# An antibody Fv against a protein adenylyltransferase, edit by edit

The antibody covered a mixed surface on its target, a protein adenylyltransferase. A helix presented hydrophobic side chains at one end and acidic ones at the other, while nearby strands and loops added further acidic, polar and nonpolar groups.

Target sequence: MIFTIEEITKRTIPIAIKHGVNRLCLFGSYARNEASDDSDLDFIMDDGDVTSLIKYMSFVQDLEDEFKCHVDLVSSCSHNKEFLNKIKKDVVIIYER

Starting Fv: VH: QVQLQESGPGLVKPSETLSLTCTVSGFIVSLHRWHWVRQAPGKGLEWLGVIIPDGLAGYNTPFTSRLTISVDTSKNQFSLKLSSVTAADTAVYYCARLAPSGNQHWGQGTLVTVSS VL: EIVLTQSPDFQSVTPKEKVTITCRASQSVGEYLHWYQQKPDQSPKLLIKHASELISGIPSRFSGSGSGTDFTLTINSLEAEDAATYYCQQDRSFPYTFGQGTKLEIK

Predicted complex (target, then binder):
Amino acid sequence: MIFTIEEITKRTIPIAIKHGVNRLCLFGSYARNEASDDSDLDFIMDDGDVTSLIKYMSFVQDLEDEFKCHVDLVSSCSHNKEFLNKIKKDVVIIYER
Amino acid sequence: QVQLQESGPGLVKPSETLSLTCTVSGFIVSLHRWHWVRQAPGKGLEWLGVIIPDGLAGYNTPFTSRLTISVDTSKNQFSLKLSSVTAADTAVYYCARLAPSGNQHWGQGTLVTVSS
Amino acid sequence: EIVLTQSPDFQSVTPKEKVTITCRASQSVGEYLHWYQQKPDQSPKLLIKHASELISGIPSRFSGSGSGTDFTLTINSLEAEDAATYYCQQDRSFPYTFGQGTKLEIK
Repeated sequence: MIFTIEEITKRTIPIAIKHGVNRLCLFGSYARNEASDDSDLDFIMDDGDVTSLIKYMSFVQDLEDEFKCHVDLVSSCSHNKEFLNKIKKDVVIIYER
Repeated sequence: QVQLQESGPGLVKPSETLSLTCTVSGFIVSLHRWHWVRQAPGKGLEWLGVIIPDGLAGYNTPFTSRLTISVDTSKNQFSLKLSSVTAADTAVYYCARLAPSGNQHWGQGTLVTVSS
Repeated sequence: EIVLTQSPDFQSVTPKEKVTITCRASQSVGEYLHWYQQKPDQSPKLLIKHASELISGIPSRFSGSGSGTDFTLTINSLEAEDAATYYCQQDRSFPYTFGQGTKLEIK
């Protein structure tokens, strides 16, 4: 199944609120409108309340339950600065509190 | 195509540190969750821990004081260090991307023997 | 920690027979229970995800059922190549855990 960005936004917002993330953006194939049936959902967050491994995995699990597909969730504090700079041009803002 | 490959010494002396590296191709190592799993000869699978994209790691309870999982983004690798090993740490060690959505990737495994 | 207990530990089975392996969790894992097959000198291979969802490329003689604490892997007509060790695994909560394994041999 391929989701629209509008669908992703609508269904993600309640989960982002529940977990208290400061900001959540979509990147990757979905953000570029290049997704296929096998595509992962790729998100980047400004952490907010997502401050531990347990909280991170809870947030990921809620997202995977909602969309029934694999989710990659990257923090904006990631050590991979080169990658973060590369994707900033292609991100779609989903939620910001 | 995705490949995971364990590397490191096959023999480690008791009380020393077991050190393994998983070389990843086909994924950017800092964007995914990575696991270590081991299996003692003739025994079952034992999950050791995970590292997530922001570099935090979580470990199985018996290993919290001895185990470190880390990522090297420049080499596209993640690593395991297990300190103060004993014969009980003799096992085949697997690195893995565990995605129950169906796309799992496992290394071939590497046997590490702890012996004098 | 969630303990997964498989039954039986070992079973010697005639080809074409039905095989049932059970996995019981010490706490509810919902549907976050997965089944693996491991042949000698090989990495584990995922068969069933989320209790009952067959992985693409796995033969239809394999099926899974259950939720919560009680789970079953079924092989409806055993083939010789199904001789292996089978593990259940949960990822509902940390630490992730495996069952102790069930070894199947062919008579």

All structures and outcomes were computed rather than measured, with each edit judged by comparing predicted interfaces. Binder residues carry the prefix H: for the heavy chain or L: for the light chain, and unprefixed residues belong to the target. Numbering runs sequentially along each chain and follows no antibody scheme. Each round was built on, and compared with, the running best.

## Round 1: H:R33Y

The edit H:R33Y, in CDR-H1, made predicted affinity much lower. H:Arg33 had rested against Tyr56 and Met57, formed a salt bridge with Glu64 and hydrogen-bonded to the Val71 backbone. The tyrosine variant could not be placed reliably, so its contacts were unknown. A rigid, neutral ring probably could not replace a long, flexible side chain with a charged tip.

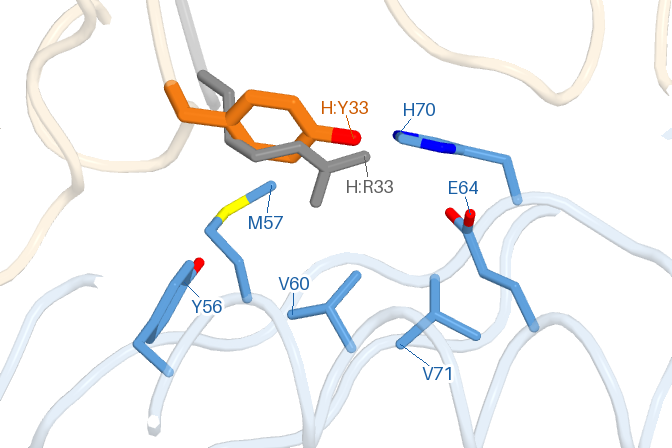
H:R33Y near Tyr56, Met57, Glu64 and Val71, with the old side chain in gray, the new one in orange and target residues in blue. These views use one predicted model apiece and draw its polar contacts as dashes; the text counts only contacts that most of the models share.

## Round 2: H:L31F

With H:L31F, also in CDR-H1, predicted affinity was about the same. Leucine had contacted Val74 and Phe83, whereas phenylalanine met Phe27 and Phe83. Meanwhile H:Ile28 left Phe83, and H:Ser30 lost its hold on Asn80. The ring seemed to suit this hydrophobic patch, but at an offsetting cost to its neighbours. The starting design remained the running best.

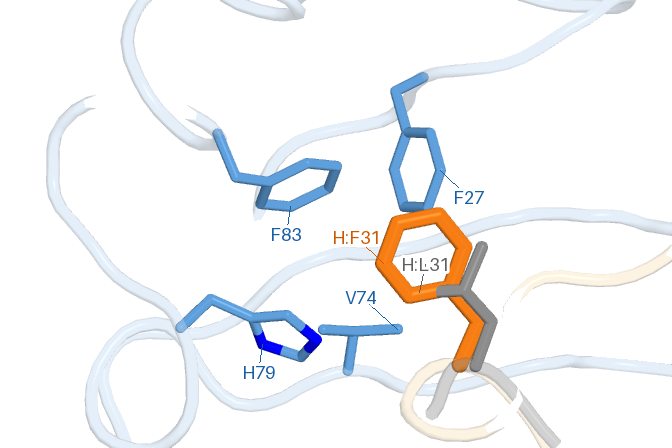
H:L31F beside Phe27, Val74 and Phe83.

## Round 3: H:P53L

Predicted affinity was higher after H:P53L in CDR-H2. Leucine kept proline's contacts with Tyr56 and Val74, so the differences lay nearby: H:Ser30 reached Phe83, H:Leu31 reached Phe27 and Asp72, and H:Asp54 no longer sat close to the like charge of Asp47. Removing proline's backbone constraint may have let the loops settle more favorably. This variant became the running best.

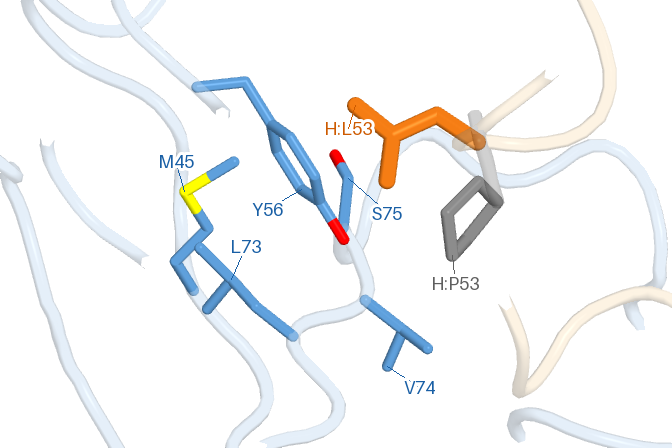
H:P53L with Tyr56, Leu73 and Val74.

## Round 4: H:D54L

At the next CDR-H2 position, H:D54L gave far lower predicted affinity. In the running best, H:Asp54 hydrogen-bonded to Ser78 in a target loop. A leucine side chain cannot make that bond and may be poorly suited to such polar surroundings. No dependable model of the complex emerged to check this explanation.

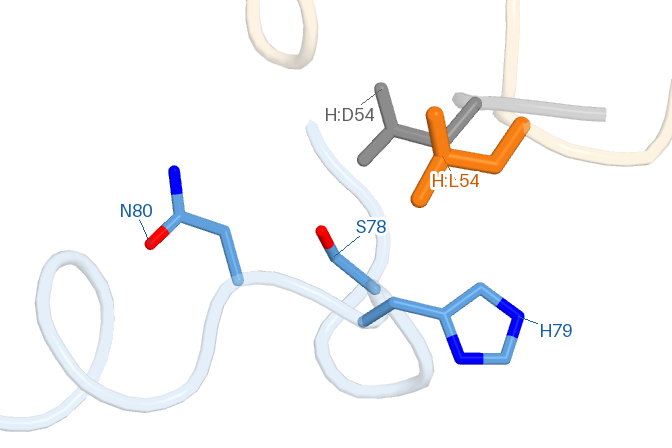
H:D54L near Ser78, His79 and Asn80.

## Round 5: L:R92S

The CDR-L3 edit L:R92S lowered predicted affinity. Arginine had hydrogen-bonded to Gln61 through both backbone and side chain, but serine only grazed that residue. Losing these bonds to the helix probably outweighed an added contact between H:Arg97 and His70.

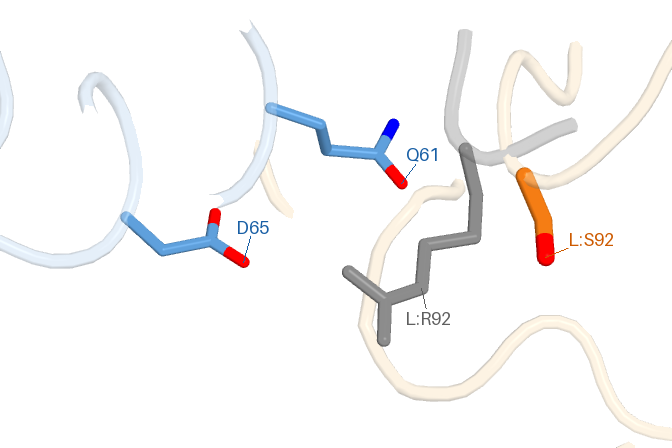
L:R92S facing Gln61 and Asp65.

## Round 6: H:R33Y

Repeated on the design carrying H:P53L, H:R33Y again left predicted affinity much lower. Arginine had the same partners as in round 1, and the tyrosine variant once more lacked a trustworthy placement. The change in CDR-H2 had apparently not made this arginine dispensable.

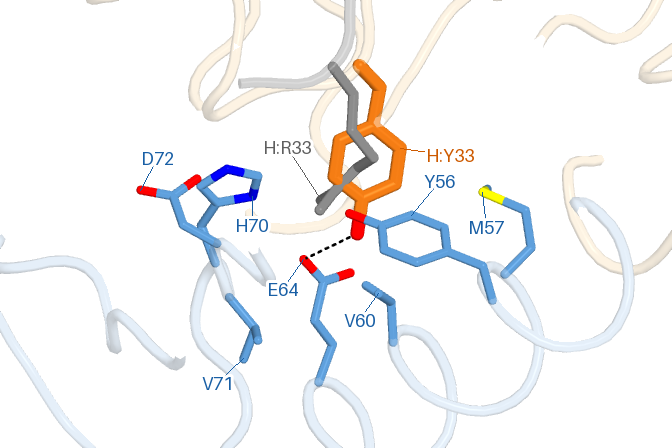
H:R33Y among Tyr56, Met57, Glu64 and Val71.

## Round 7: L:Y32R

In CDR-L1, L:Y32R produced higher predicted affinity. Tyrosine had lain against Gln61 and Asp65, with a hydrogen bond to the latter. Arginine stayed against Gln61 and formed salt bridges with Glu64 and Asp65, although L:Arg92 lost its side-chain hydrogen bond to Gln61. A positive charge plausibly matched the acidic end of the helix better than a neutral hydroxyl did. The edit joined H:P53L in the running best.

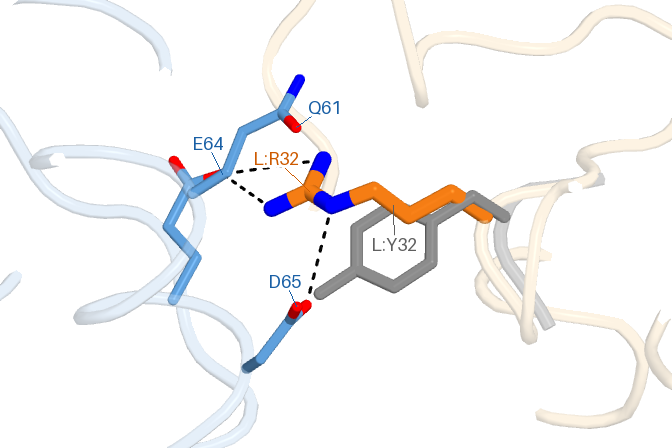
L:Y32R alongside Gln61, Glu64 and Asp65.

## Round 8: H:R33F

Predicted affinity was far lower with H:R33F. Phenylalanine nestled against Tyr56, Met57 and Val60, but the salt bridge to Glu64 and the bond to the Val71 backbone disappeared. L:Arg92 also lost its backbone bond to Gln61. Despite some new contacts elsewhere, hydrophobic packing seemed a poor substitute for arginine's polar interactions.

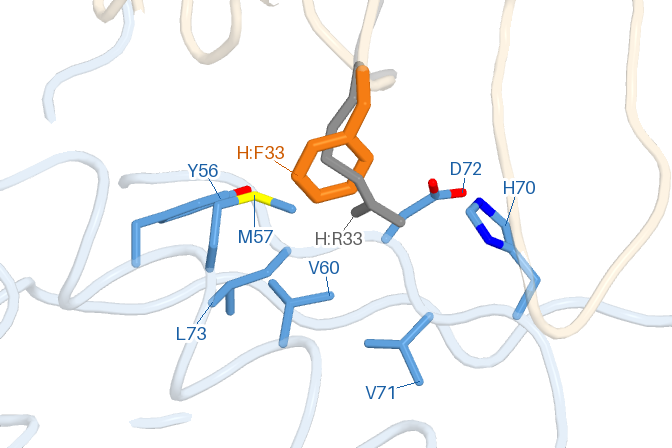
H:R33F with Tyr56, Met57 and Val60.

## Round 9: H:D54S

Much lower predicted affinity followed H:D54S. By now aspartate only brushed Ser78 and Asn80, and serine made no consistent contact, so direct interactions hardly explained the size of the drop. However, H:Ser30 lost its packing with Asn80 and Phe83, and H:Leu31 left Asp72. Since both serine and leucine fared poorly, aspartate may have helped to position the surrounding loops.

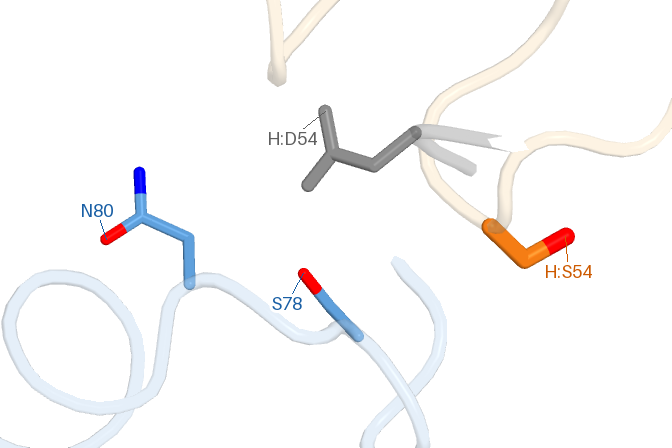
H:D54S near Ser78 and Asn80.

## Round 10: H:R33N

The edit H:R33N resulted in lower predicted affinity. Asparagine touched Tyr56 and hydrogen-bonded to it, but did not retain arginine's contacts with Met57, Glu64 or Val71. The penalty was milder than for the aromatic replacements, perhaps because a small polar group was easier to accommodate than a ring.

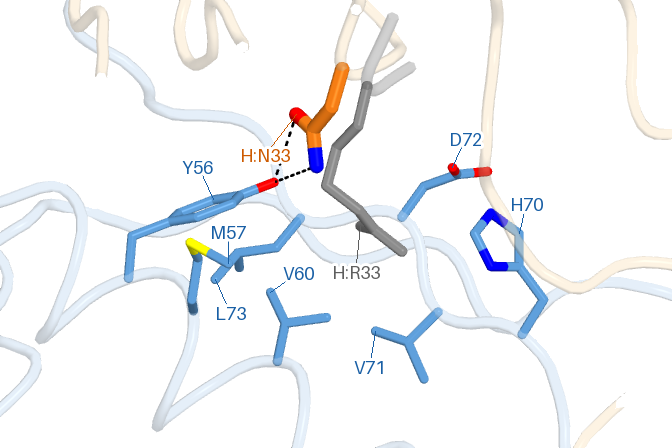
H:R33N beside Tyr56, Met57 and Val71.

## Round 11: L:F94Y

Adding a hydroxyl in CDR-L3 through L:F94Y lowered predicted affinity. Phenylalanine had covered Leu53 and Met57 at the hydrophobic end of the helix, while tyrosine retained only Leu53. A hydroxyl is costly to bury without a partner, which may have shifted the ring away from Met57.

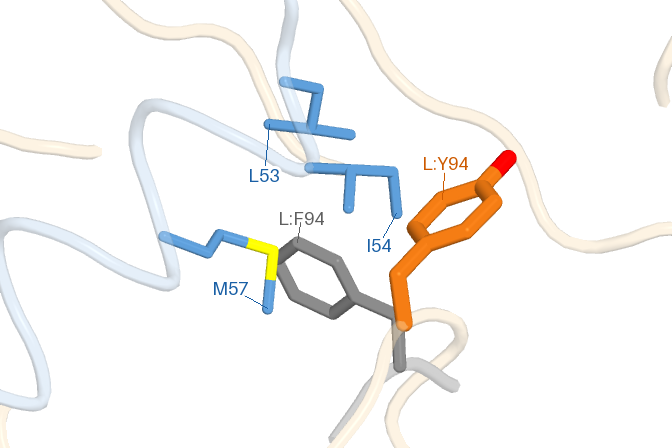
L:F94Y next to Leu53, Ile54 and Met57.

## Round 12: H:D54L

When H:D54L was tried with L:Y32R present, predicted affinity was lower, though less severely than in round 4. Aspartate had skimmed Ser78 and Asn80, and leucine skimmed Ser78 alone. Other residues gained contacts with Val74 and Asp72, but H:Ser30 disengaged from Asn80 and Phe83. As in round 9, the cost may have arisen indirectly, through CDR-H1.

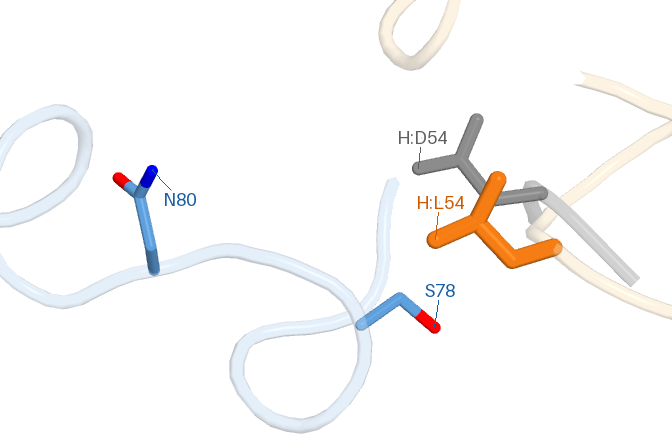
H:D54L with Ser78 and Asn80.

## Round 13: H:R33Q

Predicted affinity came out lower for H:R33Q. Of arginine's partners, glutamine kept only Met57. It is longer than asparagine but equally uncharged, so it could not form a salt bridge with Glu64. Together, the replacements suggested that this site favored arginine's combination of reach and positive charge.

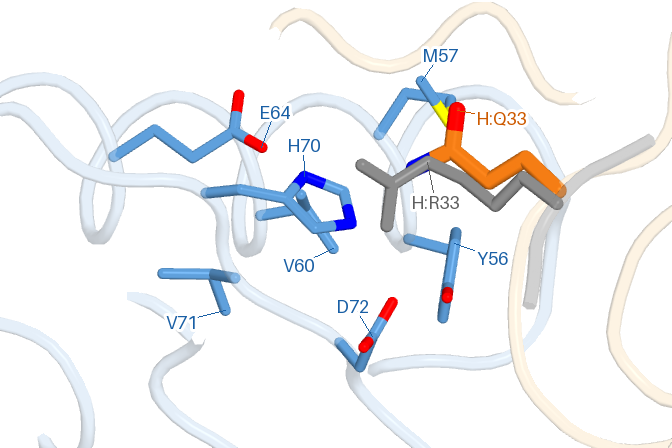
H:R33Q near Tyr56, Met57, Glu64 and Val71.

## Round 14: L:G30S

The CDR-L1 edit L:G30S left predicted affinity essentially unchanged. Neither glycine nor serine engaged the target consistently, so the added side chain probably had little to contribute or disturb. The running best kept glycine.

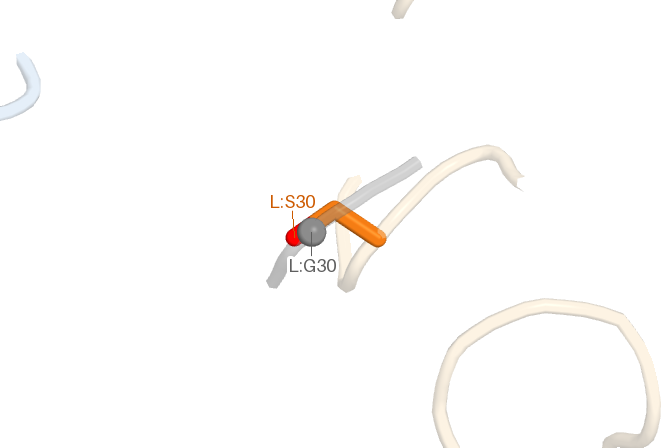
L:G30S, with no target residue close enough to be drawn.

## Round 15: H:S30D

In CDR-H1, H:S30D drove predicted affinity much lower. Aspartate preserved serine's hydrogen bond and packing with Asn80 but lost Phe83, and H:Arg33 came away from Tyr56. A charged group may have been unwelcome beside the nonpolar Phe83 ring. Keeping a hydrogen bond was not enough to make the substitution harmless.

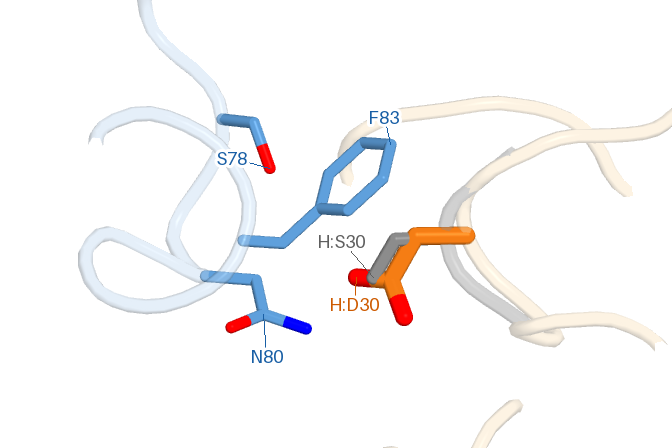
H:S30D beside Ser78, Asn80 and Phe83.

## Round 16: L:Y96F

Predicted affinity held roughly steady after L:Y96F in CDR-L3. Tyrosine had made only glancing contact with Met57 and Gln61, and phenylalanine did so with Met57 alone. The hydroxyl seemed to matter little here, unlike at the more closely packed L:Phe94. The edit was not carried forward.

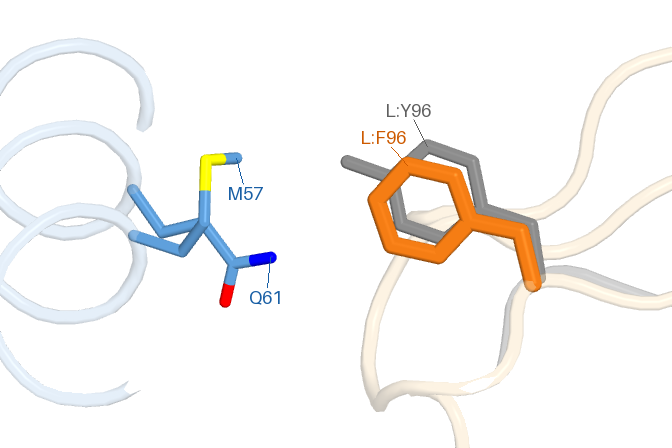
L:Y96F near Met57 and Gln61.

## Round 17: H:P100I

The CDR-H3 edit H:P100I gave much higher predicted affinity. Isoleucine, like proline, scarcely reached His70, so its own contact did not explain the gain. Around it, H:Arg97 formed a salt bridge with Asp72, H:His32 settled against Asp72 as H:Leu31 left it, and H:Asn103 hydrogen-bonded to the Asp38 backbone. Replacing proline may have let the loop present its polar groups better to this acidic region. The edit entered the running best.

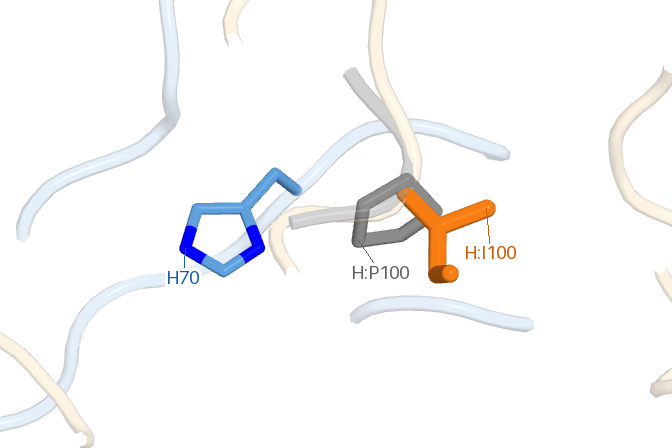
H:P100I next to His70.

## Round 18: H:A57L

With H:A57L in CDR-H2, predicted affinity was lower. Both alanine and leucine had only marginal contact with Leu53. H:Ile52 gained Met57, but H:Leu56 lost Ser52, H:Arg33 lost Tyr56 and H:Ser30 lost Phe83. The extra bulk probably unsettled existing packing, and alanine was retained.

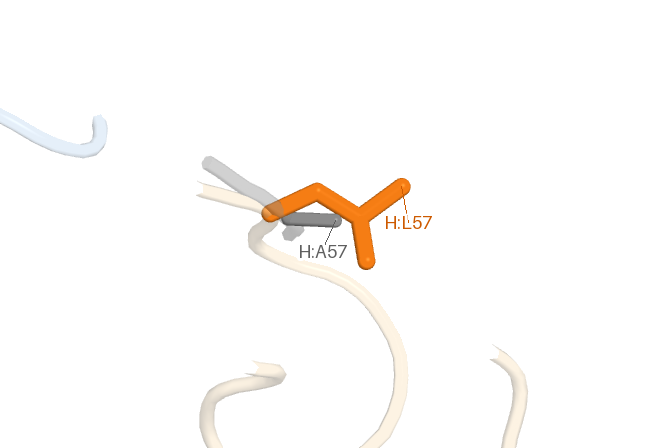
H:A57L, with no target residue near enough to appear.

## The overall best design

The best design of the series carried H:P53L/H:P100I/L:Y32R. Its predicted affinity was much higher than that of the start, and its interface was modelled with confidence.

Final Fv: VH: QVQLQESGPGLVKPSETLSLTCTVSGFIVSLHRWHWVRQAPGKGLEWLGVIILDGLAGYNTPFTSRLTISVDTSKNQFSLKLSSVTAADTAVYYCARLAISGNQHWGQGTLVTVSS VL: EIVLTQSPDFQSVTPKEKVTITCRASQSVGERLHWYQQKPDQSPKLLIKHASELISGIPSRFSGSGSGTDFTLTINSLEAEDAATYYCQQDRSFPYTFGQGTKLEIK

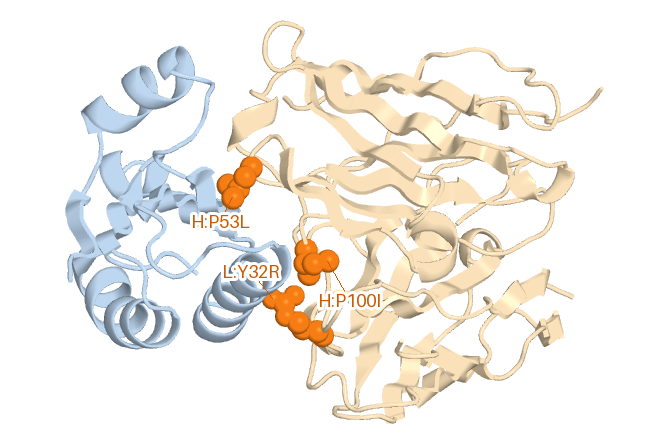
The whole final complex, with the target in pale blue, the binder in pale orange and the side chains of H:P53L/H:P100I/L:Y32R as orange spheres.

## What this target wants from a binder

The predictions favored positive side chains opposite the target's acidic groups. H:Arg33 paired with Glu64 while also engaging Tyr56, Met57 and the Val71 backbone, and every replacement tried lowered predicted affinity. L:Arg32 paired with Glu64 and Asp65, and H:Arg97 with Asp40 and Asp72. Beside Gln61, L:Arg92 was preferred to serine.

Nonpolar patches were matched by hydrophobic side chains. In the final model, H:Leu53 covered Tyr56 and Val74, L:Phe94 covered the target's Leu53 and Met57, and H:Leu31 met Phe27 and Phe83. Near the Ser78 and Asn80 loop, the predictions favored the small, neutral H:Ser30 together with H:Asp54. They also preferred H:Leu53 and H:Ile100 to proline, apparently through effects on neighbouring residues.

The predictions argued against aromatic or neutral amide replacements for H:Arg33, a negative charge at H:Ser30, a hydroxyl on L:Phe94 and extra bulk at H:Ala57. They also disfavored exchanging H:Asp54 for leucine or serine, even when its own contact with the target was faint.